Editing an antibody Fv against an ASCH domain

The target is an ASCH domain-containing protein from Bacillota, possibly a single domain of it. Its site combines strands and loops and is rich in arginine, lysine and glutamine.

Target sequence: MRALSLRPDYAWEVLTGEKVFEYRTWPTKHRGDLLICATAKKIEGFISRHAIVVVEVTDCQKLSDGTYAWKLDNIRCIKPFPVKGQQRLFNVDDSLIEYPCEQDIIVIDGEEYVTDQFFDQYYEALVD

Starting Fv: VH: QVQLQESGPGLVAPSQSLSITCTVSGFSLTDYGVNWVRQPPGKGLEWLGMIFDDGDTAYNSALKSRLSISKDNSKSQVFLKMNSLHTDDTARYYCARINLEGDAYWGQGTTVTVSS VL: DIVLTQSPASLSASVGETVTITCRASGNIKDYLAWYQQKQGKSPQLLVYYADVLADGVPSRFSGSGSGTQYSLKINSLQPDDFGSYYCQHSKYDTITFGGGTKLEIK

This is the structural model for those sequences.
């Protein structure tokens, strides 16, 4: 799976759905699944050095200042795992990516969420 | 184990071209980019350029007209070519897997002397 | 293009002293700064990345700090093995820049 490293706080914002655009000085032709990883920078309250969440890249828009907005959609929780990133997109072995089981997922108003138990076990336990 | 090793000509005449090969092991060139860095005798490090996992390249703007970086993924080899050599191009040339995430794998370097 | 200015260019110190090396960037580099140590005749070795994250196996007497355009490497309680050259390095997504270096010599 193609992957991208973000600051731990921004990776968390993607996980929570607060961040729906990723801004870069370079464009991408990649569409489909993207593994969001948190960099090694330790920021209190966030996870570092791990793959955090899978999203879908649906668009890449050139802005008036010459930078690019990558549209992120279809947020899917995973069991976070250690990863070292690169300067741009990089490859991560798909076999390392573990999704929640059926019993770890609840549906609220037609939307899928992980249980509080799953979130506490796999996300909150790794927070710095 | 990640390893990089440079192989170059040693001595080259001015105005000629330099060709250096970086042979890598312990990782795939389809997964990681490789950088070229040089160091003149008694001087600091100067980045020359890189080739990304997808084959795209980037170059030091001051040297870009003389540089070409390519690779052969199946042979695990990265190539540096520099045209129109000057004596100022005398340096130790390194290939390295460097990124923002704490990767710092360097070859031993190969010395290139540009002299008539 | 970002220019990195290191100071001092050279430094003499005794074993057990504490030293600080600085790196000033020509623009905001947003903590994308690494520090390398290079001993005579050897390849560079990473000490610090992301301004303040120690690389694996680096002793805790090394520390990085700074933000924006001003960054520092501090070496507490110098050991004989710490003498050599030190470089700061900034990476953009398609560009790498090194500082001019600092030679740390035994007094």
């Amino acid at each position: 799976m193609r992957a991208l490293s973000l600051r731990p706080d921004y990776a968390w914002e993607v996980l929570t759905g607060e961040k729906v655009f990723e801004y870069r000085t370079w464009p991408t032709k990649h569409r489909g699944d993207l593994l969001i990883c948190a960099t090694a920078k330790k920021i209190e309250g966030f996870i570092s050095r791990h793959a955090i969440v899978v999203v879908e890249v649906t668009d890449c828009q050139k802005l008036s200042d010459g930078t690019y907005a990558w549209k992120l959609d279809n947020i899917r929780c995973i069991k976070p795992f250690p990863v070292k990133g690169q300067q741009r997109l990089f490859n991560v072995d798909d076999s390392l990516i573990e999704y929640p089981c059926e019993q770890d997922i609840i549906v609220i108003d037609g939307e899928e969420y992980v249980t509080d138990q799953f979130f506490d076990q796999y996300y909150e336990a790794l927070v710095d | 184990q990640v390893q990089l090793q440079e192989s170059g000509p040693g001595l080259v005449a001015p105005s000629q071209s330099l060709s250096i090969t970086c042979t890598v092991s312990g990782f795939s060139l389809t997964d990681y980019g490789v950088n070229w860095v040089r160091q003149p005798p008694g001087k600091g490090l100067e980045w020359l350029g890189m080739i990304f996992d997808d084959g795209d390249t980037a170059y030091n703007s001051a040297l870009k007209s003389r540089l070409s970086i390519s690779k052969d993924n199946s042979k695990s080899q990265v190539f540096l070519k520099m045209n129109s050599l000057h004596t100022d191009d005398t340096a130790r040339y390194y290939c390295a897997r460097i990124n923002l995430e704490g990767d710092a794998y360097w070859g031993q370097g190969t010395t290139v002397t540009v002299s008539s | 293009d970002i220019v990195l200015t290191q100071s001092p260019a050279s430094l003499s110190a005794s074993v057990g002293e504490t030293v600080t090396i600085t790196c000033r960037a020509s623009g905001n580099i947003k903590d994308y700064l690494a520090w390398y140590q290079q001993k005579q005749g050897k390849s560079p070795q990473l000490l610090v990345y992301y301004a303040d994250v120690l690389a694996d196996g680096v002793p805790s007497r090394f520390s990085g700090s700074g933000s924006g355009t001003q960054y520092s490497l501090k070496i507490n309680s110098l050991q004989p093995d710490d003498f050599g050259s030190y470089y700061c390095q900034h990476s953009k997504y398609d560009t790498i820049t090194f500082g001019g270096g600092t030679k740390l010599e035994i007094k």

Numbering is sequential along each chain, and binder residues are marked VH or VL. All structures and binding changes here are predicted, not measured. Each variant is compared with the baseline, the best design so far, and its edit is kept only if it improves on it.

Q: Describe the predicted binding consequence of VH D53->V.

A: Decline. This CDR-H2 aspartate forms a salt bridge with target R2. Valine cannot pair with the charge, which may be why the variant has no reliable pose.

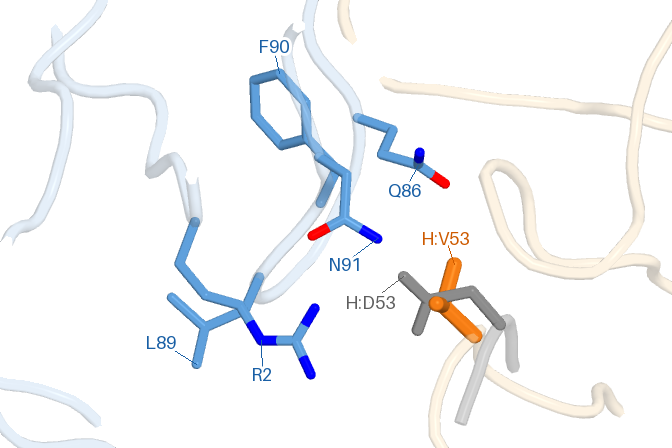
VH D53->V near target R2 and Q86, with the old side chain gray, the new one orange and target residues blue. Throughout, dashed lines are the polar contacts of just the one model drawn; the text follows the consensus of the predictions, so the two can differ.

Q: Rate VH G102->L for its expected effect on binding.

A: Harmful, most likely. The CDR-H3 glycine only grazes target K84, and with leucine the complex cannot be placed confidently. The contacts do not explain this; perhaps the loop needs glycine's flexibility or small size.

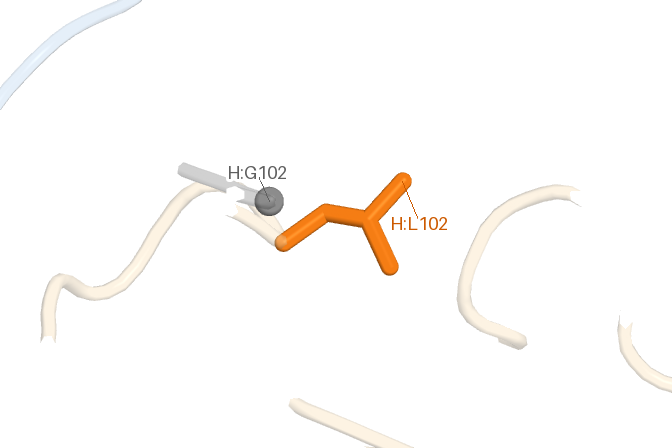
VH G102->L, with no target residue close enough to draw.

Q: Is the VL D94->Q variant predicted to bind more weakly than the baseline, or more strongly?

A: Probably neither. The CDR-L3 aspartate brushes target Q87 and R88, while glutamine rests against R88. The added contact may offset the lost charge.

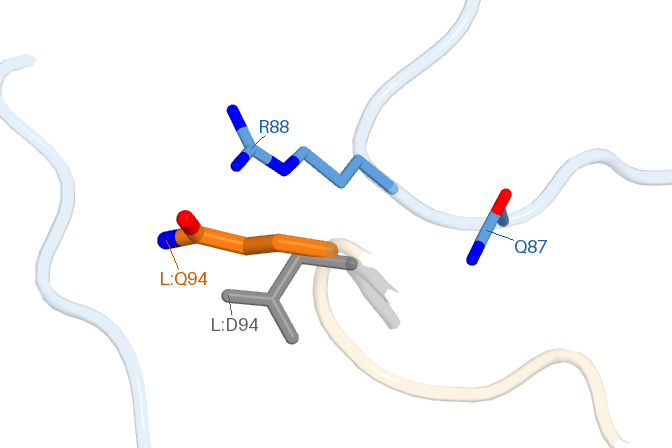
VL D94->Q beside target Q87 and R88.

Q: What is the modelled consequence of VL Y93->L?

A: Decline. This CDR-L3 tyrosine hydrogen-bonds to target R24 and lies against R24, W26, Q87 and R88. Leucine leaves the pose uncertain. It lacks both the hydroxyl and the flat ring, which suits tryptophan and arginine neighbours, so either could matter.

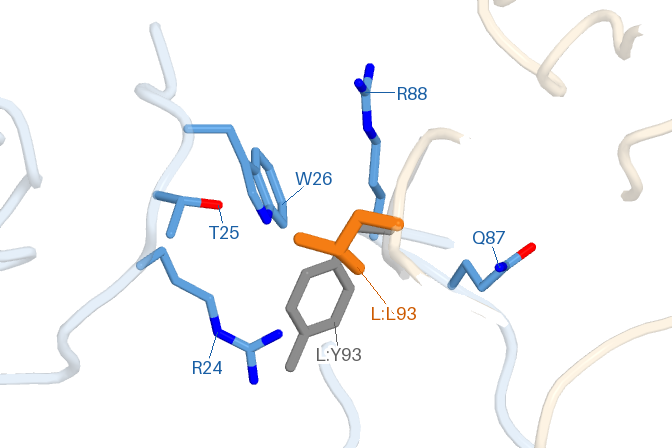
VL Y93->L among target R24, W26, Q87 and R88.

Q: How does VH Y32->S rate for predicted binding?

A: Probably harmful. The CDR-H1 tyrosine leans on target Q86, and no dependable pose emerges with serine, which is presumably too short to replace that surface.

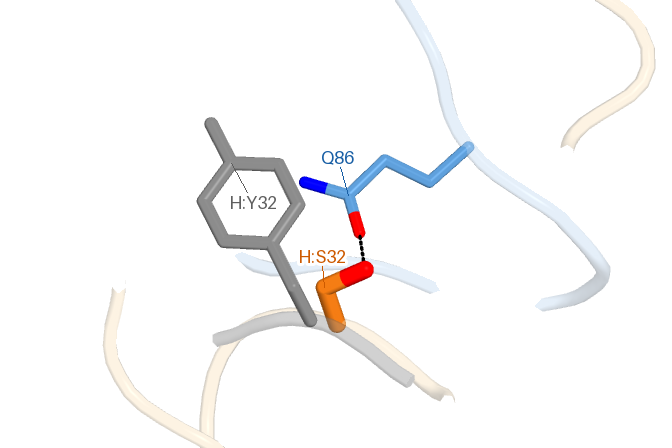
VH Y32->S beside target Q86.

Q: Should we expect weaker or stronger binding from VH D53->Y?

A: Much weaker, most likely. Tyrosine gives up the salt bridge to target R2, and the model finds no convincing arrangement. Bulk may compound the loss of charge, since the predicted drop is larger than with valine.

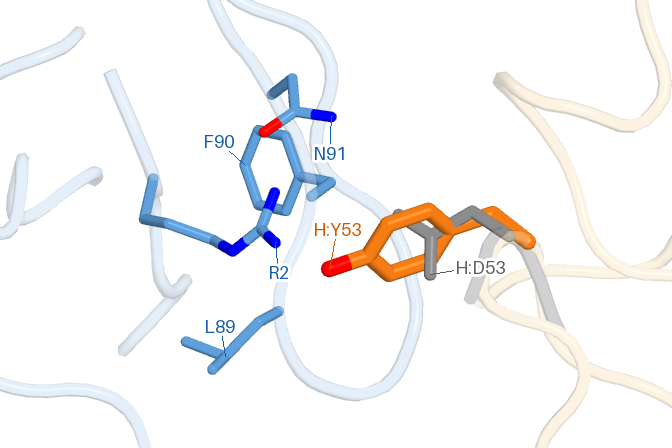
VH D53->Y near target R2, L89, F90 and N91.

Q: Describe the computed binding change for VL Y50->Q.

A: None. The CDR-L2 tyrosine sits against target T39 and K41, with its backbone hydrogen-bonded to K41; glutamine hardly reaches either. Elsewhere, VH L100 meets target Q86, VL D94 meets target W26, and a backbone hydrogen bond to target Q87 passes from VL K92 to VL Y93. These shifts may compensate.

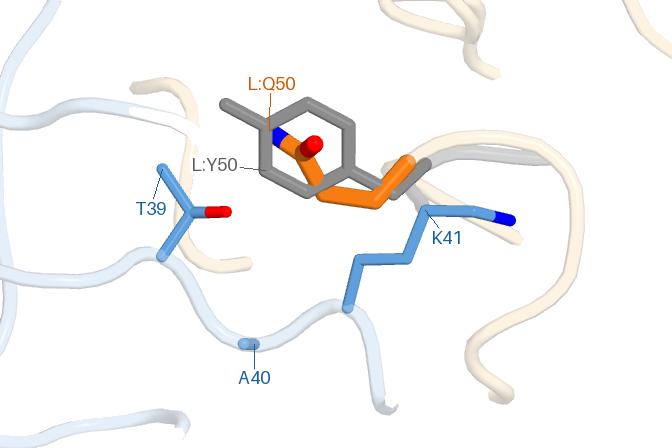
VL Y50->Q beside target T39, A40 and K41.

Q: Rate the predicted effect of VH G33->N on binding.

A: Beneficial, most likely. The CDR-H1 glycine scarcely touches target Q86, whereas asparagine hydrogen-bonds to it through its own backbone. This apparently outweighs losing the backbone bond from VL Y50 to target K41. The variant becomes the baseline.

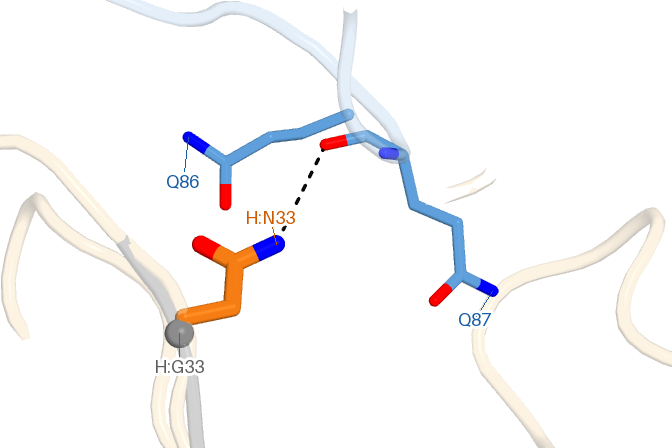
VH G33->N beside target Q86 and Q87.

Q: Would VH L100->H be expected to weaken binding or strengthen it?

A: Probably neither. Leucine and histidine at this CDR-H3 position both nestle against target Q86 and Q87. VH N33 gains a side-chain hydrogen bond and close contact with Q86, but VH E101 loses touch with target K84, plausibly an even trade.

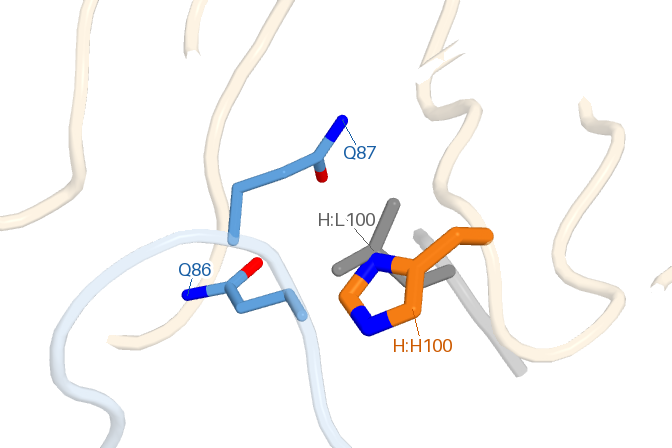
VH L100->H beside target Q86 and Q87.

Q: What binding change is predicted for VL Y93->F?

A: None. In the current baseline, the tyrosine's backbone hydrogen-bonds to target Q87; phenylalanine instead lies against target W26 and R88. Together with the leucine result, this suggests that the ring matters more than the hydroxyl.

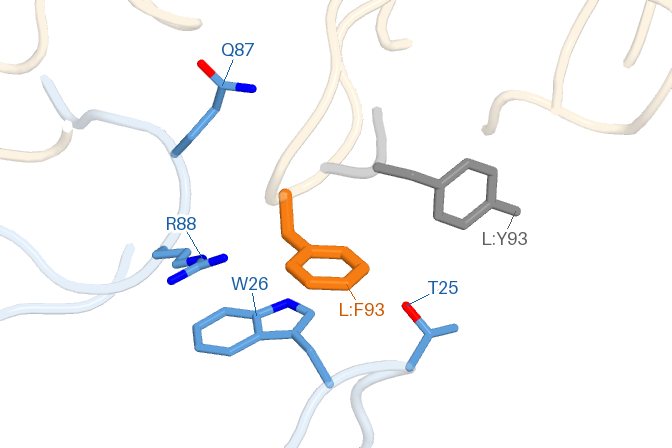
VL Y93->F among target W26, Q87 and R88.

Q: Rate VH D53->F for its modelled effect on binding.

A: Very harmful, most likely. The salt bridge to target R2 again disappears, along with any trustworthy pose. Every uncharged replacement tried here fares worse, the aromatics most of all, suggesting a need for a compact acid.

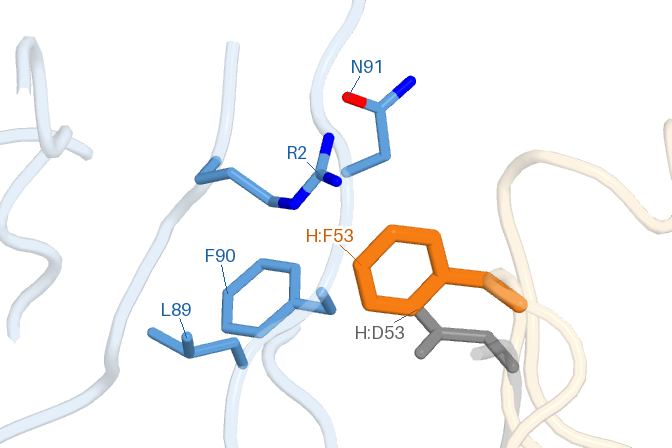
VH D53->F near target R2, L89, F90 and N91.

Q: Is VH N33->S predicted to bind more weakly or more strongly?

A: More weakly, most likely. Serine keeps the backbone hydrogen bond to target Q86, while VL Y50 loses contact with target A40. That bond alone therefore seems insufficient to explain asparagine's advantage, and its longer amide side chain probably contributes.

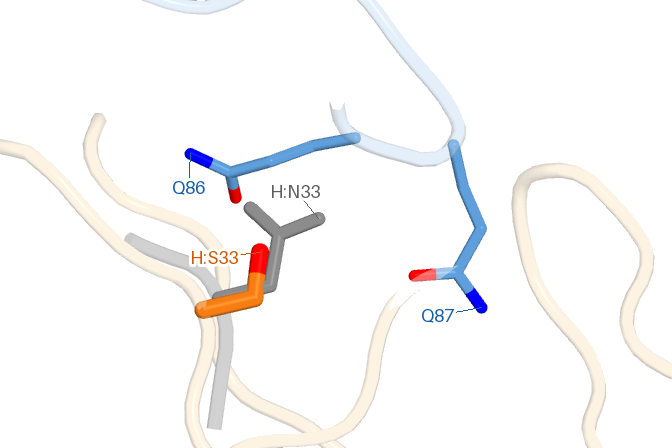
VH N33->S beside target Q86 and Q87.

Q: Briefly describe the predicted binding consequence of VL V53->L.

A: A large improvement. The CDR-L2 valine only skims target A40 and R49. Leucine, a carbon longer, settles onto A40, while the framework residue VL Y49 loses its contact there. A closer hydrophobic fit against alanine's methyl group is the likely reason, though the contact change is modest for such a gain. This variant is the new baseline.

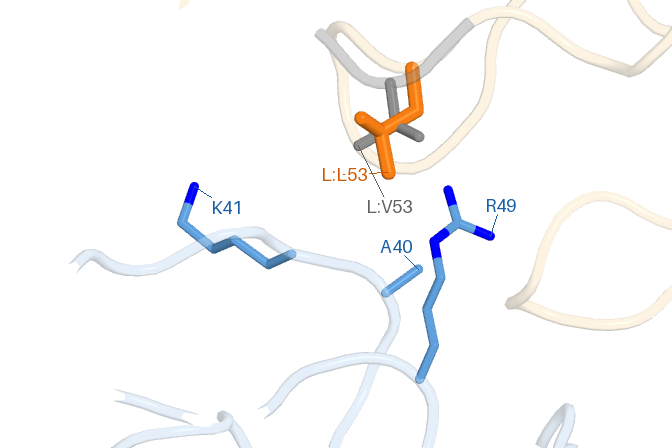
VL V53->L near target A40, K41 and R49.

Q: How does VH F52->D rate for expected binding?

A: Probably very harmful. The CDR-H2 phenylalanine presses against target R88, and with aspartate no credible pose is found. An acid might seem a natural partner for arginine, but this position appears to need a broad surface, and VH D56 already offers a negative charge nearby.

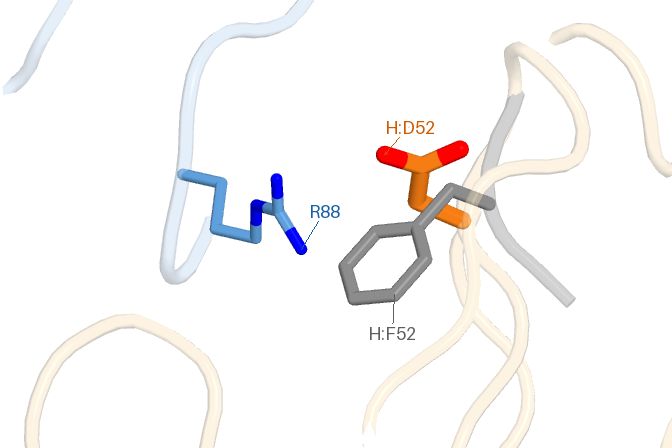
VH F52->D beside target R88.

Q: Would the VH L100->G variant be expected to bind more weakly than the baseline, or more strongly?

A: More strongly, most likely. Leucine touches target Q87, while glycine makes no lasting contact. However, the VH N33 side chain now lies against target Q86 and hydrogen-bonds to both Q86 and the backbone of Q87. Lost are the contacts of VH M50 and VL K92 with Q87, and of VH E101 with target K84. Removing the side chain may let N33 sit deeper: histidine also allows the Q86 contacts, but not the Q87 backbone bond. The edit is kept.

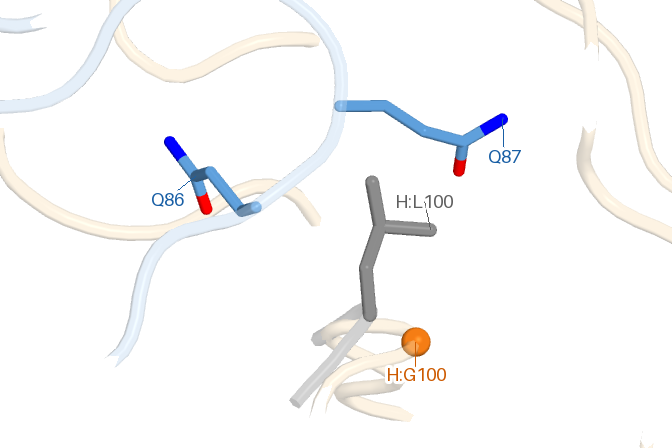
VH L100->G beside target Q86 and Q87.

The best design carries VH G33->N / VH L100->G / VL V53->L. It has a confidently modelled interface and is predicted to bind far better than the start.

Final Fv: VH: QVQLQESGPGLVAPSQSLSITCTVSGFSLTDYNVNWVRQPPGKGLEWLGMIFDDGDTAYNSALKSRLSISKDNSKSQVFLKMNSLHTDDTARYYCARINGEGDAYWGQGTTVTVSS VL: DIVLTQSPASLSASVGETVTITCRASGNIKDYLAWYQQKQGKSPQLLVYYADLLADGVPSRFSGSGSGTQYSLKINSLQPDDFGSYYCQHSKYDTITFGGGTKLEIK

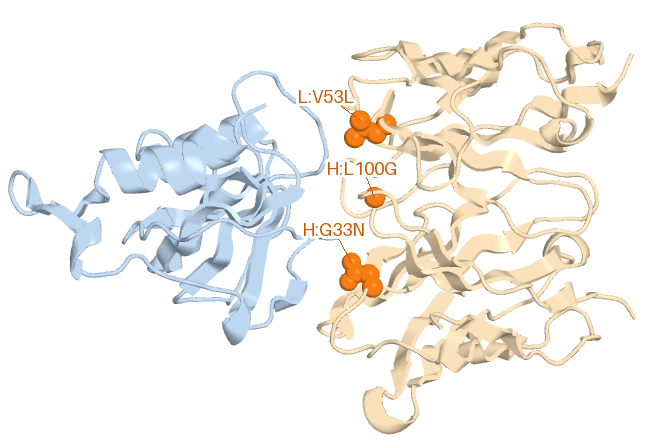
The final complex, with the target pale blue, the binder pale orange and side chains that differ from the start as orange spheres.

The predictions favor a binder that meets the target's basic residues with well-placed acids. VH D53 pairs with target R2 and is the best supported by the variants. In the final model, VH D56 and VL D94 also pair with target R88, VH D103 with target K84, and VL D31 with target K41.

Around target Q86 and Q87, they favor asparagine at VH 33, tyrosine at VH 32 and room to spare at VH 100. They also favor aromatic rings at VH 52, against target R88, and at VL 93, with leucine at VL 53 to cover target A40. VL 50 and VL 94 each tolerate glutamine.

The predictions argue against hydrophobic or aromatic residues at VH 53, an acid at VH 52, serine at VH 32 or 33, and leucine at VH 102 or VL 93.